# Nanobody variants against a winged helix-turn-helix protein from an unclassified Streptomyces

Target sequence, possibly a single domain of the protein: MQAQMAQRMQDKREVWCLYVCIIPGRVAEWPEHYWPASHRGIPTIGQRGRVLKKLGYRRTLGAEPWDWQETEGRGGRVKLFASTEVIADA

Starting nanobody, numbered sequentially along the chain: QVQLQESGGGLVQPGGSLRLSCIASGRTFRIFFMGWFRQVPGKERTFVSGISFSSGSTYYVNSVKGRFTISRDRAKNTVYLQMNSLKPEDTAVYYCAALDFADREYYWGQGTQVTVSS

The two are predicted to dock like this:
């Protein structure tokens, strides 16, 4: 099972969102957390871990560091996204 | 920006087999999941099977476990659904679906008809 973290538009501002990809679920039903628009910088590994725990998940034992990927956003801008492997917290 | 093309549907007798294929094209480097949904007239699309491109993990709805097998060909950006021991209740339009990391939305193919009938 994978968790992802990316910026999303909320109230005309980009904010960080962390979500758990529940396959085969509806995307609208995926557990998610938004950082406030006032949050500065990229959420730290510790901050992501606390959010995952609040959502009922943890990173798998032996998981690699969060895997960052890049893509082309609007207007040719680089957008960064992160992912990690997770399991339900027992 | 991802395009999906299904093939392999058709008419078979109960107990028969079909193999569906789905080829992804366009900006495919961001796909992290591909799979199959099916739809009968008047009802919503329902999940059948899928495969994660990041982990290789496979997913099946309970009604097809042991009968259907999903696989992928990494070099061709293609997924296959081998459907064995087909039953009349498997009759549906089968849609290929893909999830793109950036959009958090399914991309859909046009669908391929599978009919299981005596």
């Amino acid at each position: 099972m994978q968790a992802q973290m990316a910026q999303r538009m909320q109230d005309k501002r980009e904010v960080w969102c962390l979500y758990v990809c529940i396959i085969p679920g509806r995307v609208a039903e995926w557990p998610e957390h938004y950082w406030p628009a006032s949050h500065r910088g990229i959420p730290t590994i510790g901050q992501r871990g606390r959010v995952l725990k609040k959502l009922g998940y943890r990173r798998t034992l032996g998981a690699e560091p969060w895997d960052w990927q890049e893509t082309e956003g609007r207007g040719g801008r680089v957008k960064l996204f992160a992912s990690t492997e997770v399991i339900a917290d027992a | 920006q991802v395009q999906l093309q299904e093939s392999g549907g058709g008419l078979v007798q109960p107990g028969g087999s079909l193999r569906l294929s789905c080829i992804a094209s366009g900006r495919t480097f961001r796909i992290f999941f591909m799979g199959w949904f099916r739809q009968v007239p008047g009802k919503e699309r329902t999940f059948v099977s899928g495969i994660s491109f990041s982990s290789g993990s496979t997913y099946y709805v309970n009604s097809v476990k042991g009968r259907f097998t999903i696989s992928r060909d990494r070099a061709k950006n293609t997924v296959y659904l081998q459907m064995n021991s087909l039953k009349p209740e498997d009759t549906a339009v089968y849609y290929c679906a893909a999830l793109d990391f950036a959009d958090r939305e399914y991309y859909w193919g046009q669908g391929t008809q599978v009919t299981v009938s005596s």

All structures and changes in binding described here were computed, not measured.

## 1. R30H/F32Y/Y59P/D100I

Together, R30H/F32Y/Y59P/D100I seemed to enhance predicted affinity. In CDR1, R30 had lain against the target's T71 and F81. Histidine kept that packing, extended it to Q69 and hydrogen-bonded to the backbone of E70. Nearby, Y32 retained the phenylalanine's contact with target Q4 but lost C21.

In CDR2, proline gave up the contact Y59 had made with target I23, while position 100 in CDR3 had no lasting contact as either residue. The new backbone hydrogen bond was a plausible source of the gain, but the changes could not be separated. This variant became the incumbent.

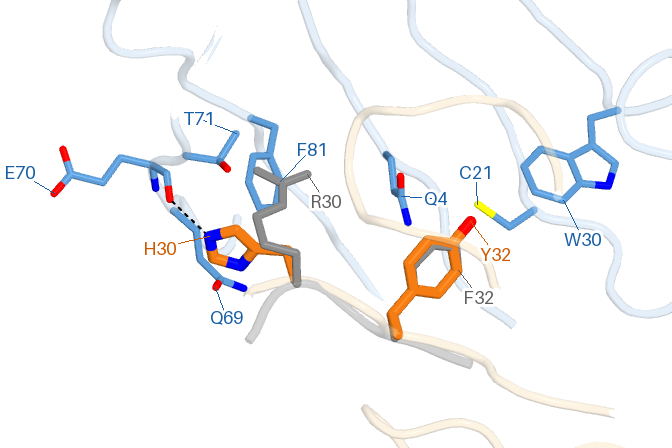
R30H and F32Y near target Q4, C21, E70, T71 and F81, with old side chains in gray, new ones in orange and target residues in blue. The close-ups each come from a single predicted structure, whose polar contacts are dashed; the text counts only contacts that most of the models share.

## 2. R27T

Following R27T, the modelled complex was about as stable as the incumbent's. This CDR1 arginine had hydrogen-bonded to the target's T71 and the backbone of E72, and the shorter threonine held neither. The binder's R104 also lost its packing against target V27 and W30. The contacts did not explain why these losses cost so little, and the incumbent stayed.

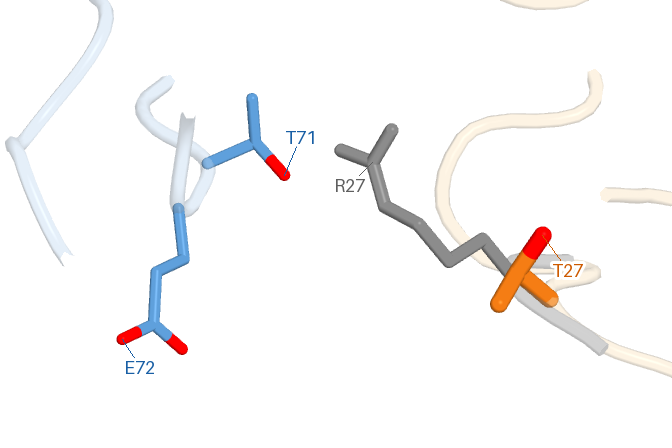
R27T beside target T71 and E72.

## 3. F33E

When introduced into this binder, F33E severely impaired predicted binding. F33, in CDR1, had rested on the target's I23, and with glutamate there the nanobody could no longer be placed reliably. An isoleucine offers a carboxylate nothing to compensate for lost water, so this spot probably needed a nonpolar partner. F33 was retained.

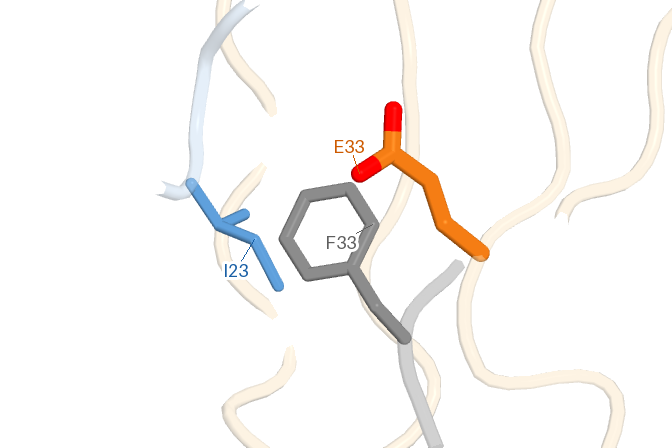
F33E beside target I23.

## 4. R27Q

With R27Q on the binder, computed affinity roughly matched the incumbent's. Glutamine can donate hydrogen bonds, yet it did not take over the arginine's links to target T71 and E72. Two substitutions had now shed those bonds without an evident penalty, suggesting that they added little net stability. The incumbent kept R27.

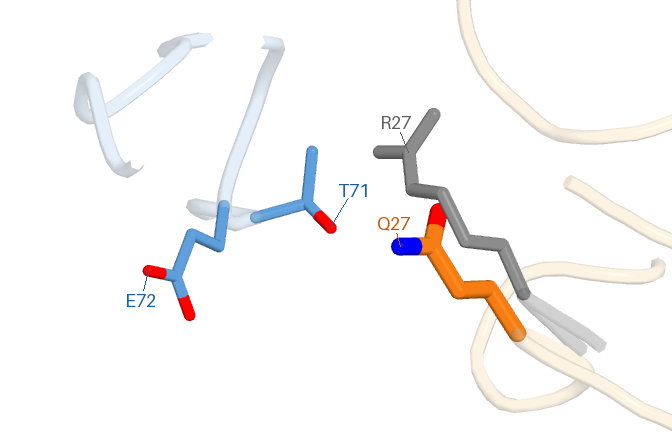
R27Q near target T71 and E72.

## 5. Y32L/S54Y/L99F/Y106D

Y32L/S54Y/L99F/Y106D gave a worse binder in the prediction, with no dependable binding mode. Y32 had packed against the target's Q4, and S54 in CDR2 had only grazed Q2. In CDR3, L99 had sat against target I23 and W30, while Y106 had covered V27 and hydrogen-bonded to the backbone of G25.

Extra bulk at 99 or a charge beside the target's valine could each have been harmful, though no single change could be blamed. None was kept.

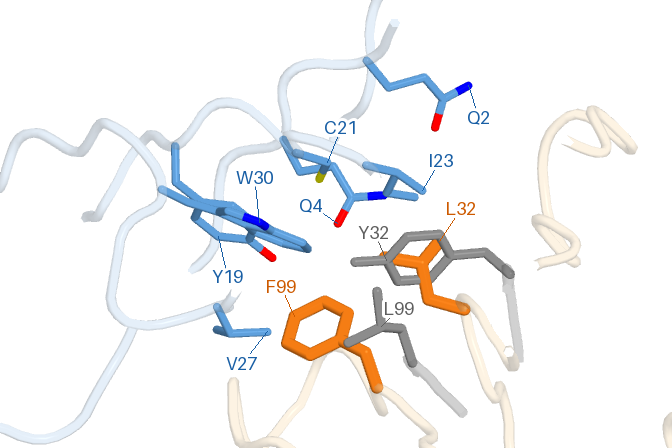
L99F and Y32L with target Q4, I23, V27 and W30.

## 6. L99P

L99P appeared to diminish affinity in the model, and the binder's position became uncertain. Leucine had supplied a branched, nonpolar surface to the target's I23 and W30. Proline has less reach, lacks a backbone NH and restricts the chain, so it may have both weakened that packing and distorted the base of CDR3. Leucine stayed.

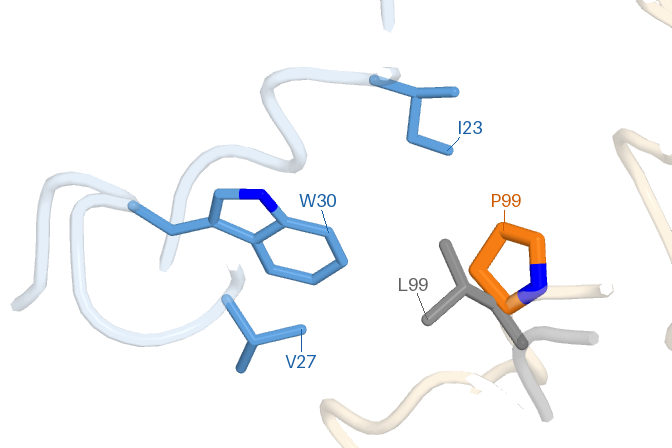
L99P near target I23, V27 and W30.

## 7. S57T

After S57T, the predicted stability of the complex was essentially unchanged. Neither serine nor threonine at this CDR2 position made steady contact with the target, so the added methyl group presumably had nothing to pack against. The binder's R104 lost its packing on target W30 without apparent cost. The incumbent was not replaced.

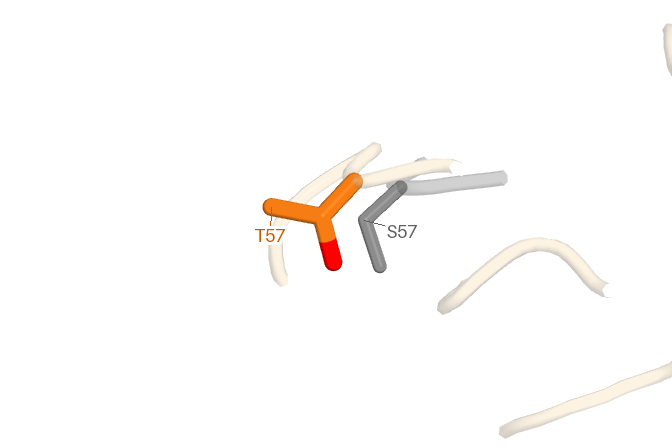
S57T, with no target residue close enough to be drawn.

## 8. Y32S/L99F/D103Y/R104F

Introducing Y32S/L99F/D103Y/R104F greatly impaired predicted binding and left no credible pose. The binder's R104 had been extensively engaged, forming a salt bridge with target E32, hydrogen-bonding to the backbones of V27 and W30, and packing against those residues and Y19. Phenylalanine could supply none of the polar interactions, although it did remove a positive charge from near target R8.

The variant also removed the ring that met target Q4 and enlarged the side chain facing I23 and W30. D103 had only brushed target Y19 and K79. Losing the arginine was a reasonable suspect among several, and the whole set was discarded.

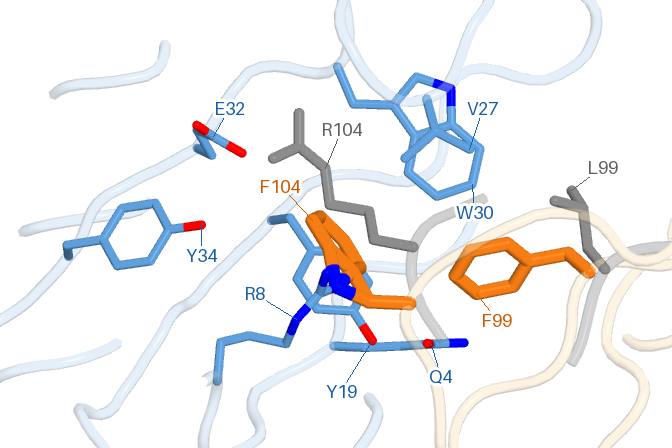
R104F and L99F with target R8, Y19, V27, W30 and E32.

## 9. Y32S/F101K/D103T/R104A

With Y32S/F101K/D103T/R104A, expected affinity fell far below the incumbent's, and no convincing complex emerged. F101, in CDR3, had packed against the target's Q2, Q4 and F81, and lysine replaced its flat ring with a flexible, charged chain. Alanine at 104 could not bridge to target E32. Y32S again removed the ring next to target Q4, while D103T altered a marginal contact.

Stripping two well-engaged CDR3 side chains at once probably mattered, but their individual shares were unknown. The incumbent stood.

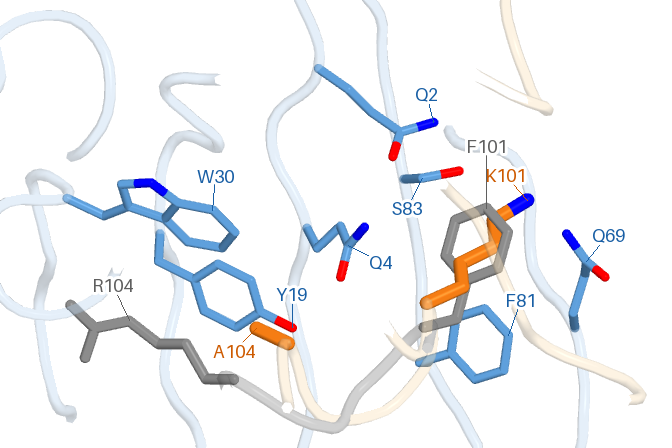
R104A and F101K, with the variant laid onto the earlier design's pose, near target Q2, Q4, Y19, W30 and F81.

## 10. Y32H

Y32H produced a better binder in the model. Its own contact was actually lighter: tyrosine had packed against the target's Q4, whereas histidine only skimmed Q2 and Q4.

The surroundings shifted, however. The binder's F101 left target F81 and gained C21 and I23, and P59 came to rest on target P24. Meanwhile, L99 lost target I23 and R104 lost V27. The smaller ring may have let F101 settle into a more favorable nonpolar site, making the benefit indirect. This variant became the incumbent.

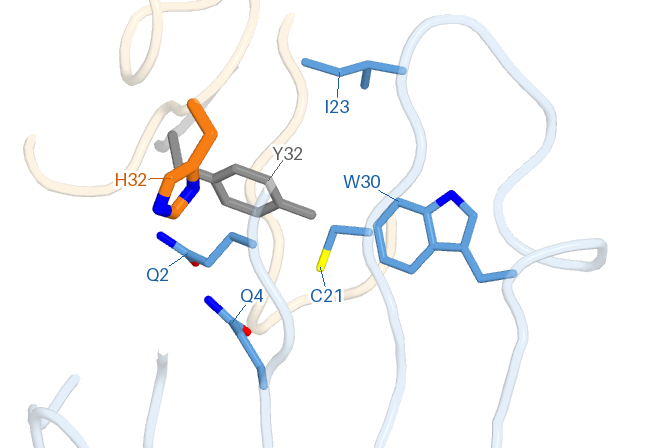
Y32H with target Q2, Q4, C21, I23 and W30.

## 11. R27T/F33L/A102F/D103E

R27T/F33L/A102F/D103E seemed to reduce predicted affinity sharply, leaving the binding mode unresolved. R27 had hydrogen-bonded to target T71, F33 had packed on I23, and D103 had just reached K79. A102, in CDR3, had touched target F81 while its backbone hydrogen-bonded to Q4 and K79.

R27T alone had been tolerated in an earlier background, which pointed toward the other changes. Leucine might have covered target I23 less well than a ring, but the result was no verdict on any one substitution. None was carried forward.

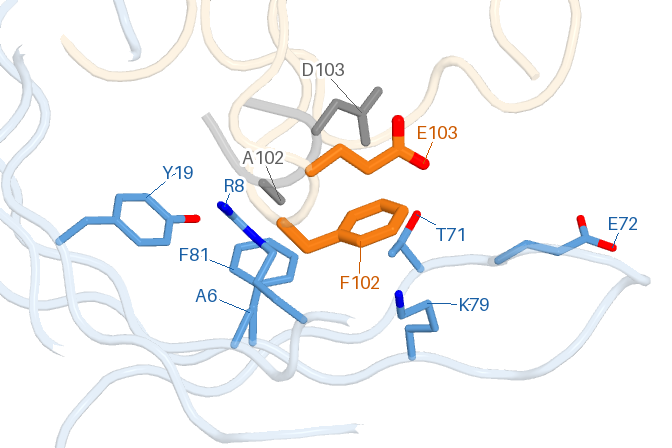
A102F and D103E near target R8, Y19, T71, K79 and F81.

## 12. R27L/H30L/F33Y/F101W

Following R27L/H30L/F33Y/F101W, the computed complex was much less stable and had no well-defined arrangement. The leucines could not reproduce the side-chain hydrogen bonding of R27 to target T71 or of H30 to the E70 backbone. F33Y added a hydroxyl to the ring lying on target I23.

F101 had been nested among the target's Q2, Q4, C21, I23 and W30, where an indole may have been too large. With the causes entangled, the variant was set aside.

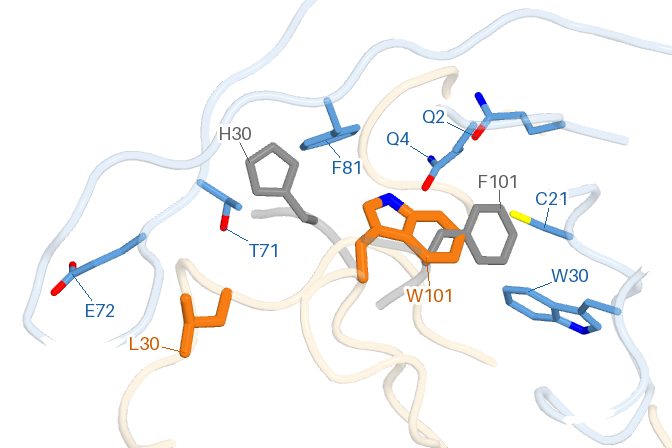
F101W and H30L with target Q4, C21, W30, T71 and F81.

## 13. P59V/L99W/F101L/A102T

In this binder, P59V/L99W/F101L/A102T strongly impaired predicted binding, and no trustworthy pose was found. P59 had contacted the target's P24, L99 its W30, F101 the patch around C21, and A102 its F81.

The new side chains were largely nonpolar too, but their shapes differed: much more bulk at 99, no ring at 101 and a beta branch at 102. Hydrophobicity alone was apparently insufficient, although the responsible change was not isolated. The incumbent remained.

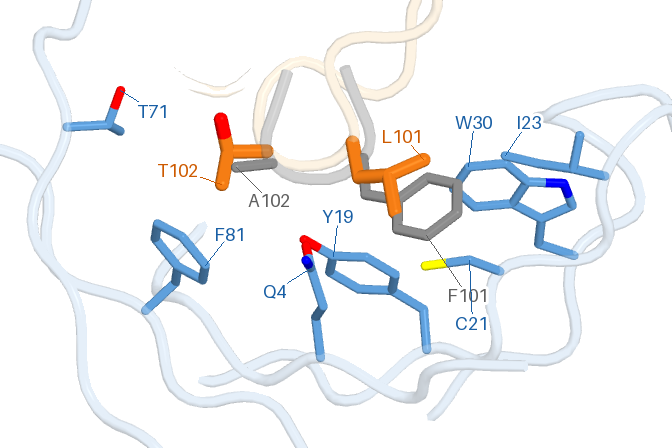
F101L and A102T near target Q4, C21, I23, W30 and F81.

## 14. P59Y

With P59Y restoring the original CDR2 residue, modelled affinity decreased relative to the incumbent. Locally the tyrosine touched more, packing on both I23 and P24 of the target where proline had met only P24.

Yet the binder's F101 withdrew from target C21, I23 and W30 and returned to F81, while H32 moved onto C21 and I23. This partly reversed the rearrangement that had accompanied Y32H, supporting the idea that the seating of F101 mattered more than an extra contact from CDR2. Proline was kept.

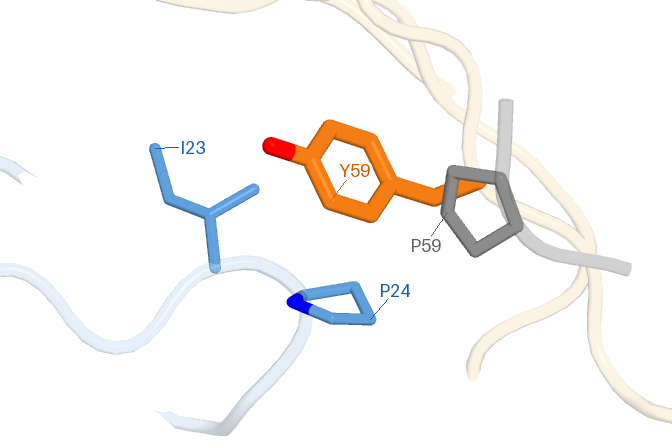
P59Y beside target I23 and P24.

## 15. L99F

L99F on its own made a far worse binder by prediction, one that could not be positioned with confidence. Leucine had packed against the target's W30. A phenyl ring might seem a natural partner for tryptophan, but it is larger and more rigid, and may have crowded the site that F101 also used.

This change could have contributed to the losses in variants 5 and 8. Together with L99P, it suggested a need for leucine's particular shape, and L99 stayed.

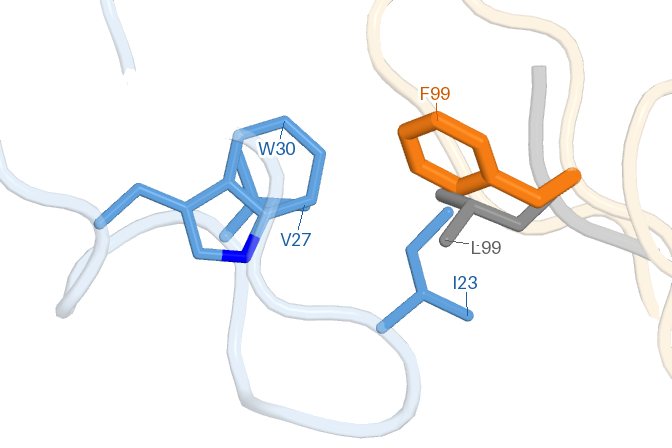
L99F near target I23, V27 and W30.

## 16. F101V

F101V appeared to weaken affinity greatly in the calculation. Valine still touched the target's Q4, C21 and W30 and picked up Y19, but it lost Q2 and I23. Although the binder's L99 regained target I23, R27 lost its hydrogen bond to T71, P59 left P24, and the backbone of A102 released Q4.

A small branched side chain probably could not fill the ring's space, and the interface seemed to loosen well beyond this position. F101 was retained.

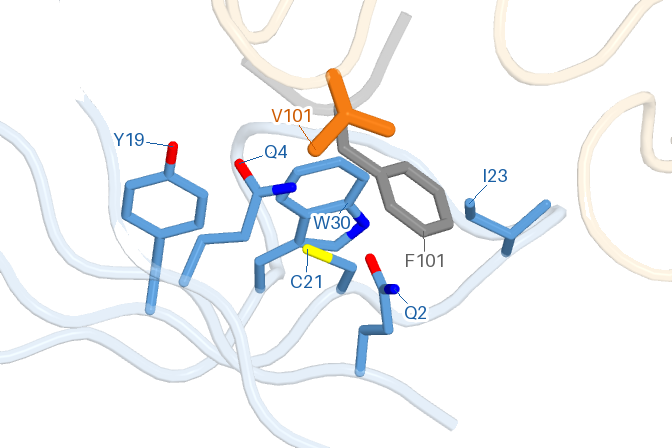
F101V among target Q2, Q4, Y19, C21, I23 and W30.

## 17. Y106Q

After Y106Q, the complex was predicted to be far less stable, with no settled orientation for the nanobody. This CDR3 tyrosine had hydrogen-bonded to the backbone of target G25 while packing against V27. Glutamine offers a donor but no broad, rigid ring, so the site likely needed packing and hydrogen bonding together. The incumbent kept its tyrosine.

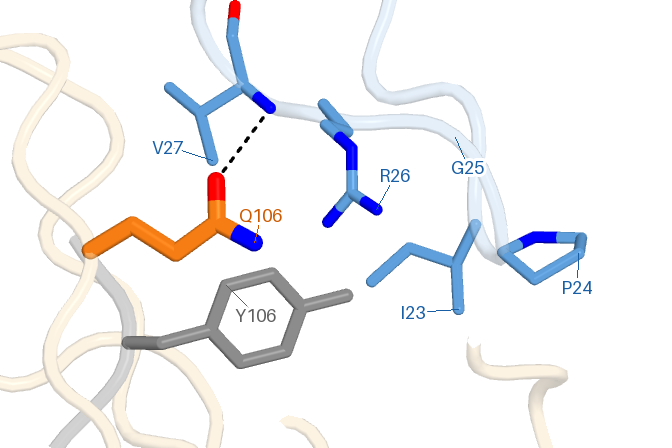
Y106Q near target P24, G25, R26 and V27.

## 18. A102Y

Once introduced, A102Y improved predicted binding. Alanine had packed only against the target's F81, whereas tyrosine spread across A6, T71 and F81. The residue's backbone kept its hydrogen bond to target Q4 and exchanged K79 for R8. The binder's R104 also no longer sat close to the like charge of target R8.

The ring probably covered strand surface that alanine had left unused, perhaps helped by reduced repulsion. In hindsight, bulk at 102 was an unlikely explanation for the loss in variant 11. A102Y was carried forward.

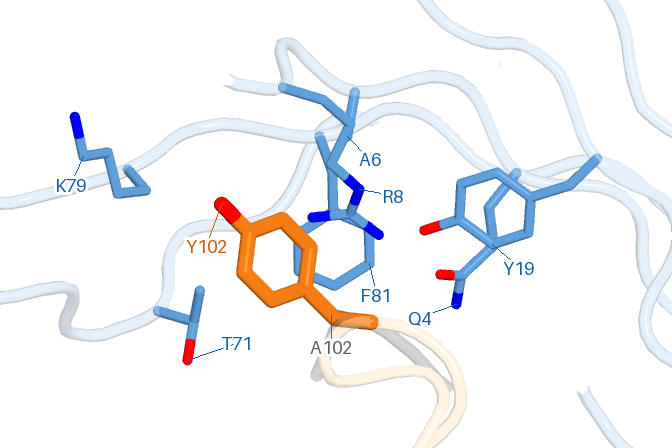
A102Y with target Q4, A6, R8, T71, K79 and F81.

## What the target wants from a binder

The best design was variant 18, carrying R30H/F32H/Y59P/D100I/A102Y relative to the start. It was predicted to bind far better than the starting nanobody, although confidence in its modelled interface was only moderate.

Final sequence: QVQLQESGGGLVQPGGSLRLSCIASGRTFHIHFMGWFRQVPGKERTFVSGISFSSGSTPYVNSVKGRFTISRDRAKNTVYLQMNSLKPEDTAVYYCAALIFYDREYYWGQGTQVTVSS

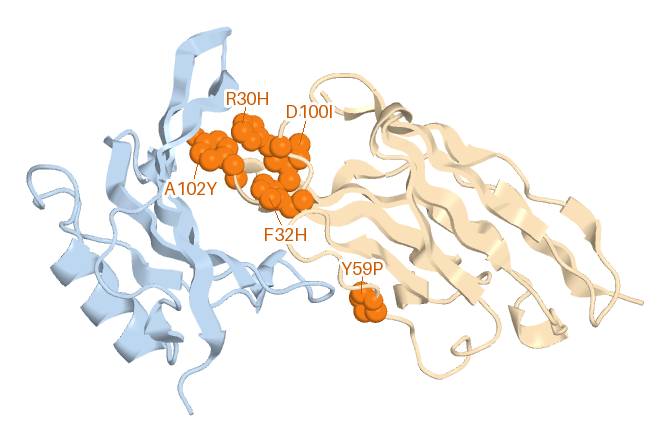
The whole final complex, with the target in pale blue, the binder in pale orange and side chains that differ from the start as orange spheres.

The predictions favored closely fitted nonpolar side chains around the target's C21, I23 and W30. These were phenylalanine at binder position 101, leucine at 99 and phenylalanine at 33, with framework F47 resting on target P24. Histidine at 32 and proline at 59 each outperformed tyrosine, possibly by letting F101 seat well.

Around that core, the models favored tyrosine at 102 over target A6, T71 and F81, and tyrosine at 106 against V27 and the G25 backbone. H30 bonded to the target's E70 backbone and R104 paired with E32, though neither was changed in isolation. Binder positions 27 and 57 tolerated the neutral polar substitutions tried there alone.

The predictions argued against a negative charge at 33, phenylalanine or proline at 99, shrinking 101, and trading the ring at 106 for a flexible polar chain. Added bulk paid off at 102, but larger side chains at 59 and 99 fared worse, so the preference was for a good fit at each position.